The target is an ASCH domain-containing protein from Pseudomonadota.

Target sequence: MPLKVIQFWSYSTGDNTLLERVLAGKKRAIVSRLHSQRPGTIDPRHFSVGEEAMVQDAQQRLRGRIRVTDIYQAAFAAIPEKLWQAEGCCDAEHLQAVMRHGWPDELLDEDYVFLAMHFELVEVISD

Starting antibody Fv, numbered sequentially along each chain: VH: DVKLVESGGGLVKPGGSLKLSCAASGFTISSYHMSWVRQTPEKRLEWVAIIQKSDGRTYYSDSVKGRFTISRDNAKNTLYLQMSSLKSEDTAMYYCTRLGGFGDSGRALDYWGQGTSVTVSS VL: DIQMTQSPASLSASVGETVTITCRASGNIDDELAWYQQKQGKSPQLLVYNANNLADGVPSRFSGSGSGTQYSLKINSLQPEDFGSYYCQHTDGARRTFGGGTKLEIK

Modelled complex:
């Protein structure tokens, strides 16, 4: 079976900012809602620790390969240090603000639980 | 036991204002997400607004955003809906509802009031 | 926003029959779906949450099923008190849209 392909782009079409942060090693995790509503959204429940995946830019070019290192549930009220560090944030409140911006219609409260998936960059694919 | 009682509905002209109240008993209102849902004359149900438990963040459907304000008074255990710039499309039965808590009924609307009627007509 | 398409819009059935009402979401809602019953002249009441869990006090002749984008409410051995309207709602996040409703009439 071919490796799964992951796209790390912002909500704007053609923006590769998140992908470039992954390729630079500055973003080493994602956060996802516990339940997924849309095709193409990264769903950590469909991955296994140790699994490799290709990363693709907004122009659908393969740009790298990652290996999943950890998958777990986390609480919005108690974001682990390893998680906000892996997201490139300066503290838990910073990641909370990022999540509120990305999920403006999510009821993010003290009982909210989400999925975290950590990964390491294995390969950067040259032009 | 949990009870929700709405009041404040009535007949109002387009462009007018109205404030709905919902008296809650049997639970602490700030411990649950609370919502207003309306039922149109065609019997369609539409969510209107949600106020988040604890911190009180608010969410509005696109049809009412900028015109309606959901709020609560924790000391009175009462939910409000301030409606302004009313349109004929706002004519409905307005229900006060509670979102279920952890371990009860998921995030479904587990309790509904009897409703209060709002008619917007010239 | 996720749109909920509910069918049929109306349904006639006899006491003792089994009926099924369906609800389709425009995107995956991952079992975050509720069903409500509204009897004539009353406010809605919760029947089913998280697609297949019966709310307290709901008779076992009611059942919910489905996954992904496709969900159903089944009523076995229909009773006279079951007539009224039924609505599905996705319960994911703040923007919680309802299906258009199904009016169930007893023949």

All structures and binding effects described here are computed predictions; none has been measured.

## Round 1: VH 55 and VL 27, 30, 94

VH D55A with VL G27K/D30N/A94F has a negative predicted effect. Two salt bridges disappear: VH Asp55 to target Arg100, and VL Asp30 to target Arg45. VL Asn30 still hydrogen-bonds to target His35 and VL Phe94 adds packing, but these probably cannot replace the charge pairs. VL Lys27 makes no lasting contact.

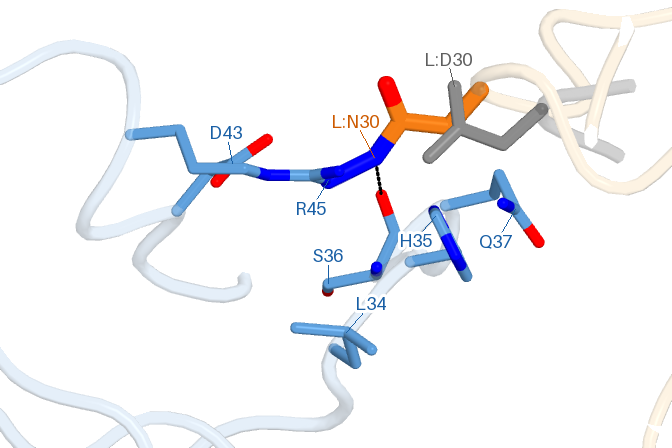
VL D30N near target His35, Ser36 and Arg45, with the old side chain gray, the new one orange and target residues blue. The close-ups each come from a single predicted structure, whose polar contacts are dashed; the discussion ignores those that don't recur across predictions.

## Round 2: VH 33 and VL 92

For VH H33K with VL D92K, the predicted effect is strongly negative, and the complex cannot be modelled reliably. VH His33 had touched target Leu107 and hydrogen-bonded to Asp109, while VL Asp92 had paired with target Arg33. Lysine facing that arginine could be repulsive, though either mutation may be responsible.

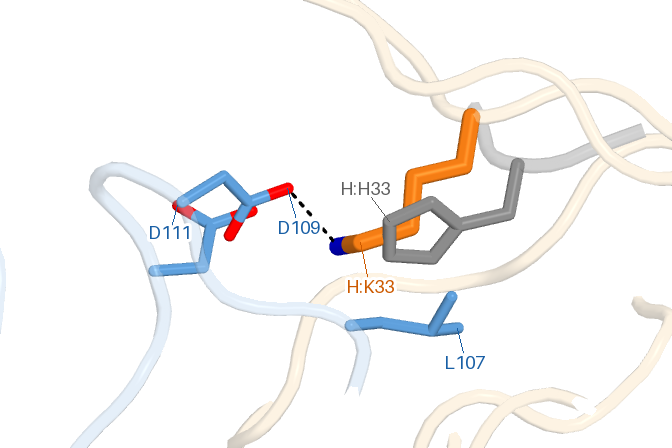
VH H33K beside target Leu107, Asp109 and Asp111.

## Round 3: VH 50 and VL 94

The predicted effect of VH I50M with VL A94F is also strongly negative. No dependable binding geometry emerges. Both original residues lie by target Leu107, so crowding is one possibility, although VL Phe94 found room in round 1.

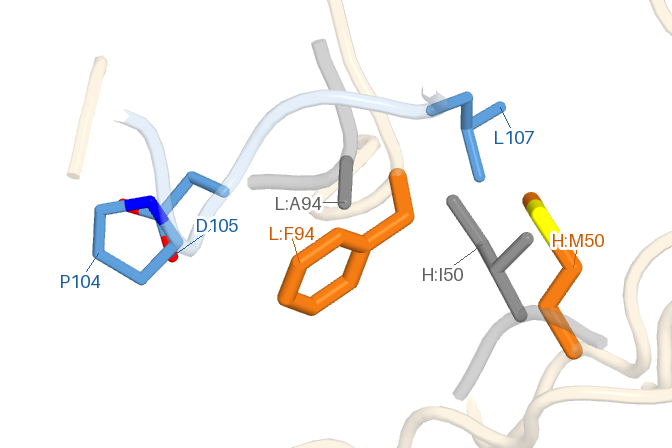
VH I50M and VL A94F near target Asp105 and Leu107.

## Round 4: VH 52, 99 and VL 32, 92

VH Q52L/L99Y with VL E32R/D92V gives a large negative predicted effect, again without a trustworthy model. Leucine cannot reproduce the hydrogen bond from VH Gln52 to the target's Leu108 backbone, and VL Val92 cannot form a salt bridge with target Arg33. Both are plausible costs.

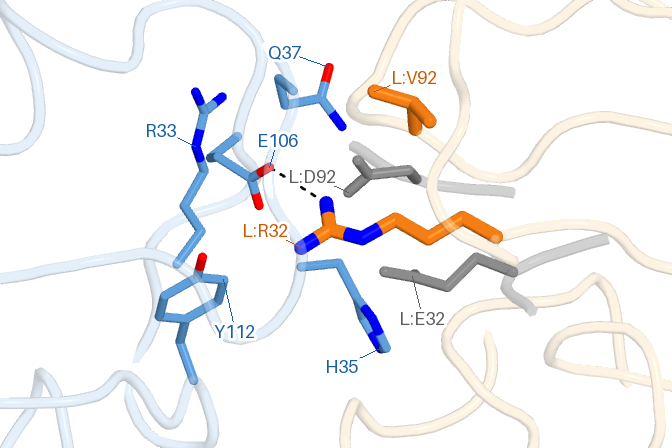
VL E32R/D92V near target Arg33, His35 and Glu106.

## Round 5: VH 102 and VL 32

With VH F102R and VL E32Q, the predicted effect is positive, and this becomes the working design. VH Phe102 had no steady contact, whereas arginine hydrogen-bonds to the backbone of target Asp111. Its charge may also suit this acidic loop. VL Gln32 rests against target His35 as glutamate did, so the visible gain is in VH, though neither mutation is tried alone.

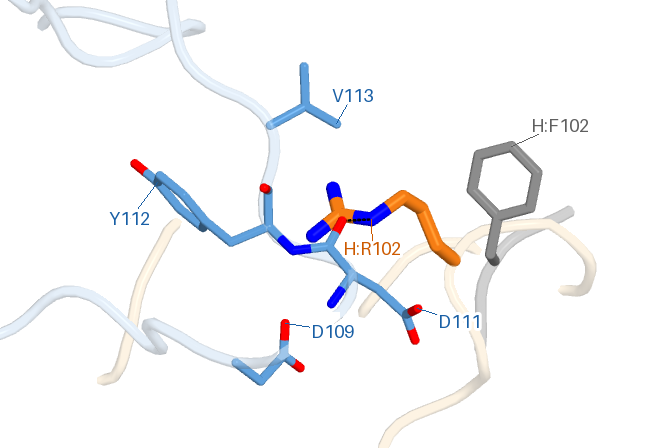
VH F102R beside target Asp109, Asp111 and Val113.

## Round 6: VL 30, 92

VL D30R/D92P has a strongly negative predicted effect. VL Arg30 finds a salt bridge with target Asp43, but gives up the His35 hydrogen bond and puts positive charge beside Arg45, the aspartate's former partner. VL Pro92 removes a negative charge near target Glu106, apparently too little compensation.

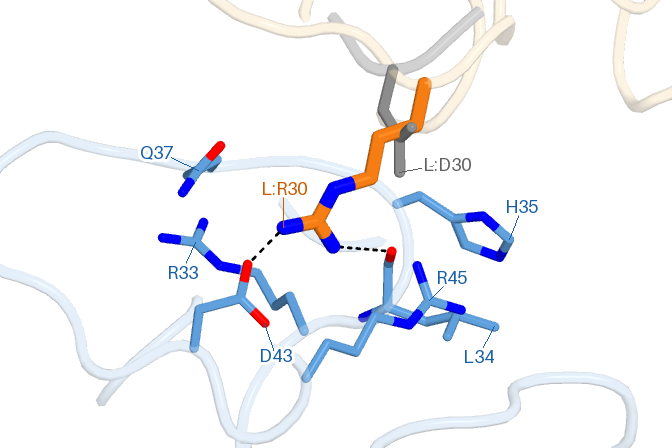
VL D30R near target His35, Asp43 and Arg45.

## Round 7: VH 54 and VL 94

Combining VH S54F with VL A94G produces a large negative predicted effect. VH Phe54 loses serine's hydrogen bond to target Glu110 and gains nothing steady. VL Gly94 keeps the backbone hydrogen bond with target Asp105, but has no side chain to lay against Leu107. New polar contacts elsewhere do not rescue the pair.

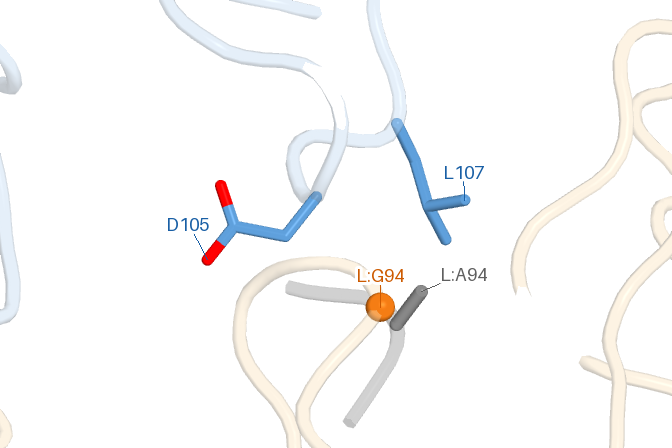
VL A94G beside target Asp105 and Leu107.

## Round 8: VH 33, 52, 101, 103

The predicted effect of VH H33N/Q52N/G101S/G103L is positive, so all four are carried forward. VH Asn33 and Asn52 preserve the hydrogen bonds to target Asp109 and the Leu108 backbone, with less packing. VH Ser101 only grazes target Asp111, VH Leu103 has no steady contact, and VH Ser54 trades its Glu110 bond for contact with Asp109. The contacts do not explain the gain; replacing two glycines might stiffen CDR-H3.

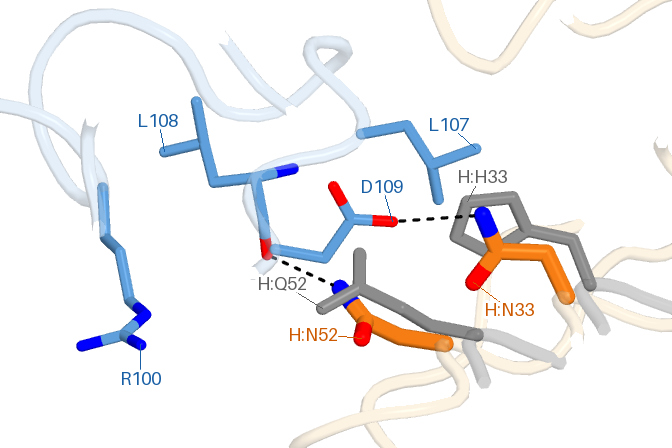
VH H33N/Q52N near target Leu107, Leu108 and Asp109.

## Round 9: VH 54 and VL 28, 94, 95

For VH S54G with VL N28F/A94T/R95Y, the predicted effect is sharply negative. VL Phe28 and Thr94 add packing, but VH Gly54 loses touch with target Asp109 and VL Tyr95 only brushes Asp105. The hydrogen bonds from VH Asn52 to target Leu108 and VL Asp30 to target His35 also vanish, suggesting a disturbed fit on both chains.

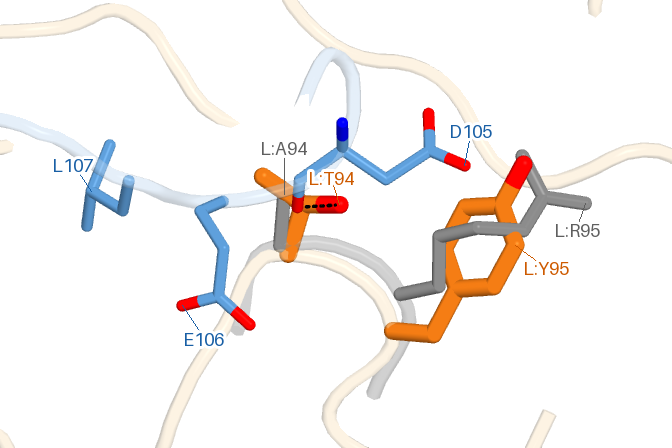
VL A94T/R95Y beside target Asp105, Glu106 and Leu107.

## Round 10: VH 54, 102 and VL 32, 92

VH S54K/R102G with VL Q32Y/D92V is strongly negative in its predicted effect. Removing VH Arg102 costs hydrogen bonds to target Asp111 and packing on Val113. The other three positions keep their packing, but VL Asp30 loses its bonds to target His35 and Arg45. Either set of losses could matter.

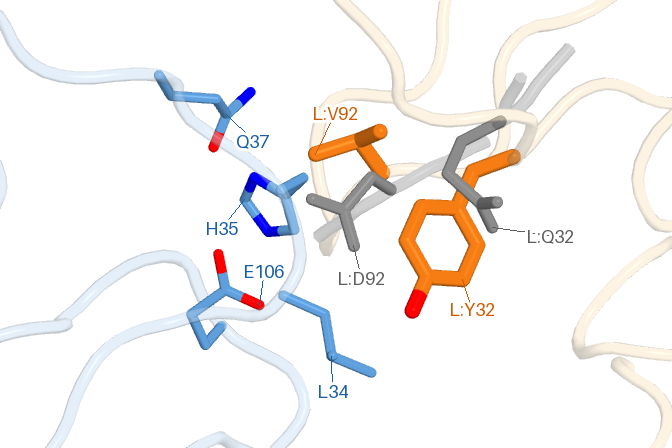
VL Q32Y/D92V near target His35, Gln37 and Glu106.

## Round 11: VH 57 and VL 30

A large negative predicted effect follows VH R57F with VL D30E. Yet VH Phe57 replaces a like-charge encounter with packing on target Arg100, and VL Glu30 keeps the His35 and Arg45 interactions while adding a hydrogen bond to the Ser36 backbone. These contacts leave the result unexplained.

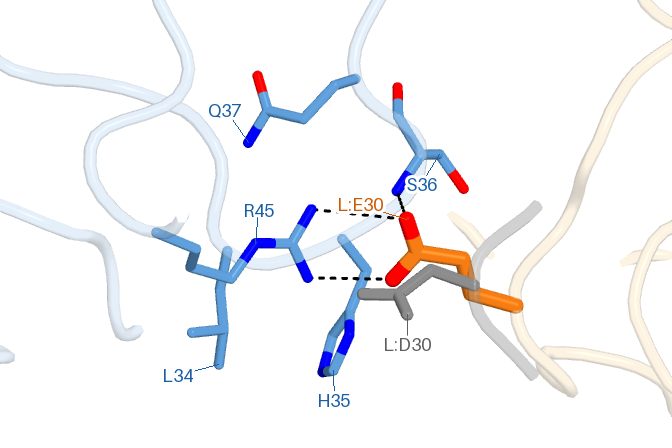
VL D30E beside target His35, Ser36 and Arg45.

## Round 12: VH 54, 57, 59 and VL 30

With VH S54H/R57K/Y59M and VL D30I, the predicted effect is strongly negative. VH Met59 still covers target Leu107 but lacks tyrosine's hydroxyl for bonding to the Glu106 backbone. VL Ile30 exchanges a hydrogen bond and salt bridge for packing alone, and VH His54 and Lys57 hardly reach the target. The lost polar contacts are a likely cost.

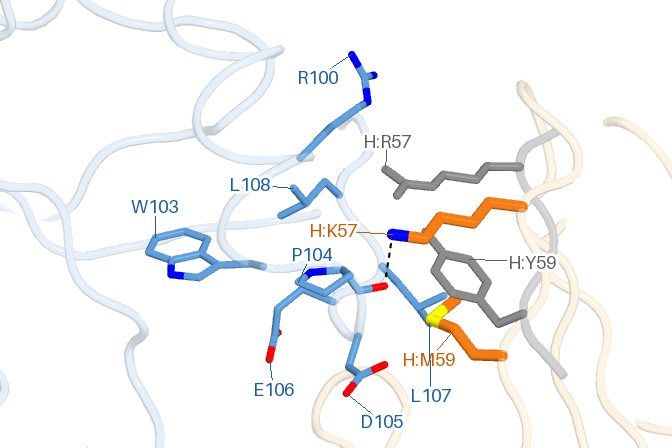
VH R57K/Y59M near target Arg100, Glu106 and Leu107.

## Round 13: VL 29, 94

VL I29P/A94V has a positive predicted effect and joins the working design. VL Val94 keeps the backbone bond with target Asp105 and adds packing on Asp105 and Leu107. Position 29, previously out of contact, now bonds through its backbone to target Ser36, perhaps because proline constrains the loop. VL Asp30 also reaches Ser36, and VL Asp92 pairs with target Arg38, although VH Tyr59 loses its hydrogen bond to Glu106.

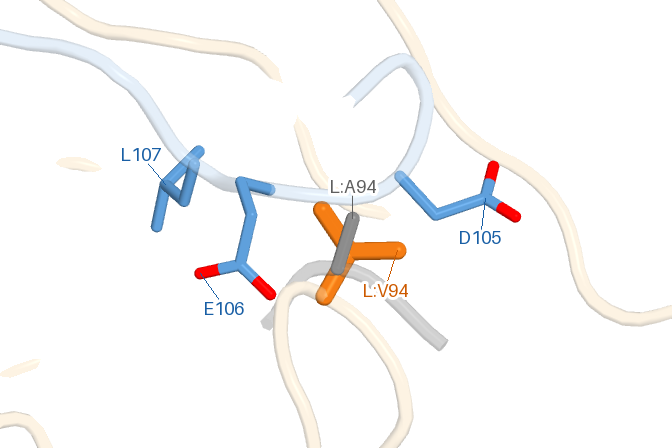
VL A94V beside target Asp105, Glu106 and Leu107.

## Round 14: VH 53, 57

The predicted effect of VH K53E/R57K is heavily negative. VH Lys53 lay against target Asp109, and glutamate there brings like charges together, probably a poor match for this acidic stretch. VH Lys57 makes no steady contact, and both VL hydrogen bonds to target Ser36 disappear.

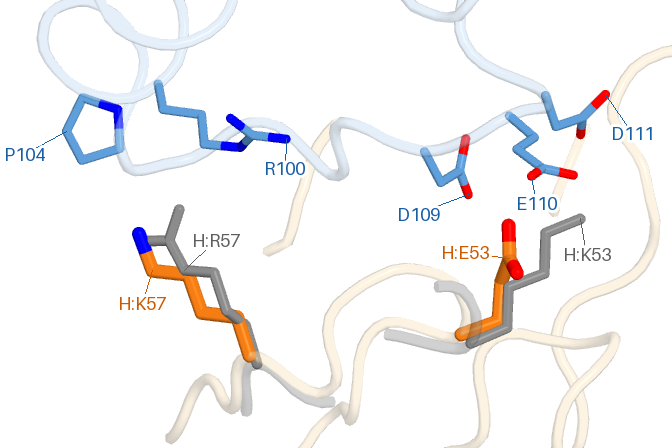
VH K53E/R57K near target Arg100, Asp109 and Glu110.

## Round 15: VH 50, 54, 55, 57

For VH I50V/S54R/D55E/R57M, the predicted effect is negative. Locally things look favorable: VH Val50 contacts target Leu107, VH Arg54 pairs with Glu110, and VH Glu55 and Met57 both engage Arg100. The distant VL bonds to target Ser36 are lost, however, which may reflect a shift of the whole Fv.

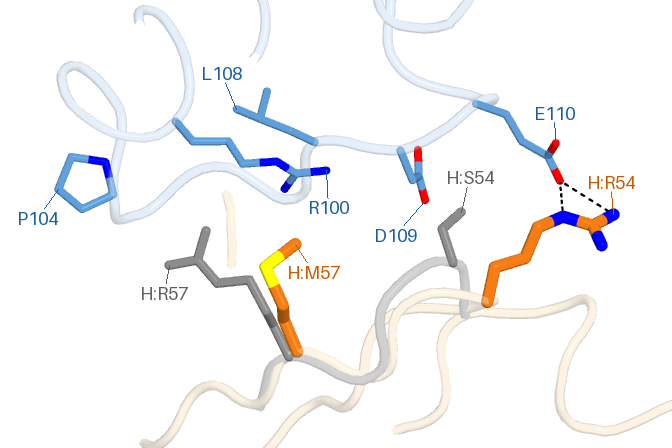
VH S54R/R57M near target Arg100, Asp109 and Glu110.

## Round 16: VH 102 and VL 32

VH R102W with VL Q32T gives a negative predicted effect. VH Trp102 lies against target His35, abandoning arginine's contacts with Asp111 and Val113, which may account for the decline. VL Thr32 still touches His35, but VL Pro29 loses its bond to Ser36.

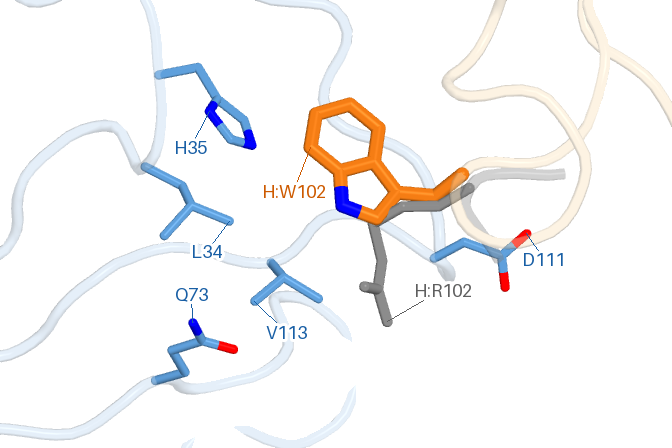
VH R102W near target His35, Asp111 and Val113.

## What the predictions favor

The best design comes from round 13 and carries VH H33N/Q52N/G101S/F102R/G103L and VL I29P/E32Q/A94V. Its modelled interface is confident, and its predicted binding is far better than the starting design's.

Final sequence: VH: DVKLVESGGGLVKPGGSLKLSCAASGFTISSYNMSWVRQTPEKRLEWVAIINKSDGRTYYSDSVKGRFTISRDNAKNTLYLQMSSLKSEDTAMYYCTRLGSRLDSGRALDYWGQGTSVTVSS VL: DIQMTQSPASLSASVGETVTITCRASGNPDDQLAWYQQKQGKSPQLLVYNANNLADGVPSRFSGSGSGTQYSLKINSLQPEDFGSYYCQHTDGVRRTFGGGTKLEIK

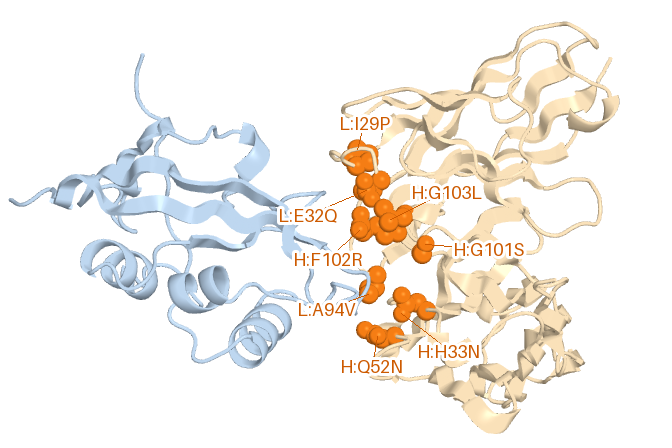
The final complex, with the target pale blue, the binder pale orange and side chains that differ from the start as orange spheres.

Along the target's largely acidic Asp105 to Asp111 loop, the predictions favor compact hydrogen-bonding residues at VH 33 and 52, serine at VH 54, and positive side chains at VH 53, 102 and 107, the last pairing with target Asp109. Target Leu107 suits nonpolar cover from VH Tyr59 and a modest side chain such as VL Val94.

The target's arginines call for aspartates: VH 55 for Arg100, VL 30 for Arg45, and VL 92 for Arg33 and Arg38. VL Pro29, Asp30 and Gln32 hold the target's His35 and Ser36 segment.

The models argue against reversing these charges, stripping VH 102 or VL 94 to glycine, and trading hydrogen bonds for bulk. Replacing VH Arg57 never accompanies an improvement either, despite its like charge beside target Arg100. Since every round combines mutations, these preferences are inferences about individual positions.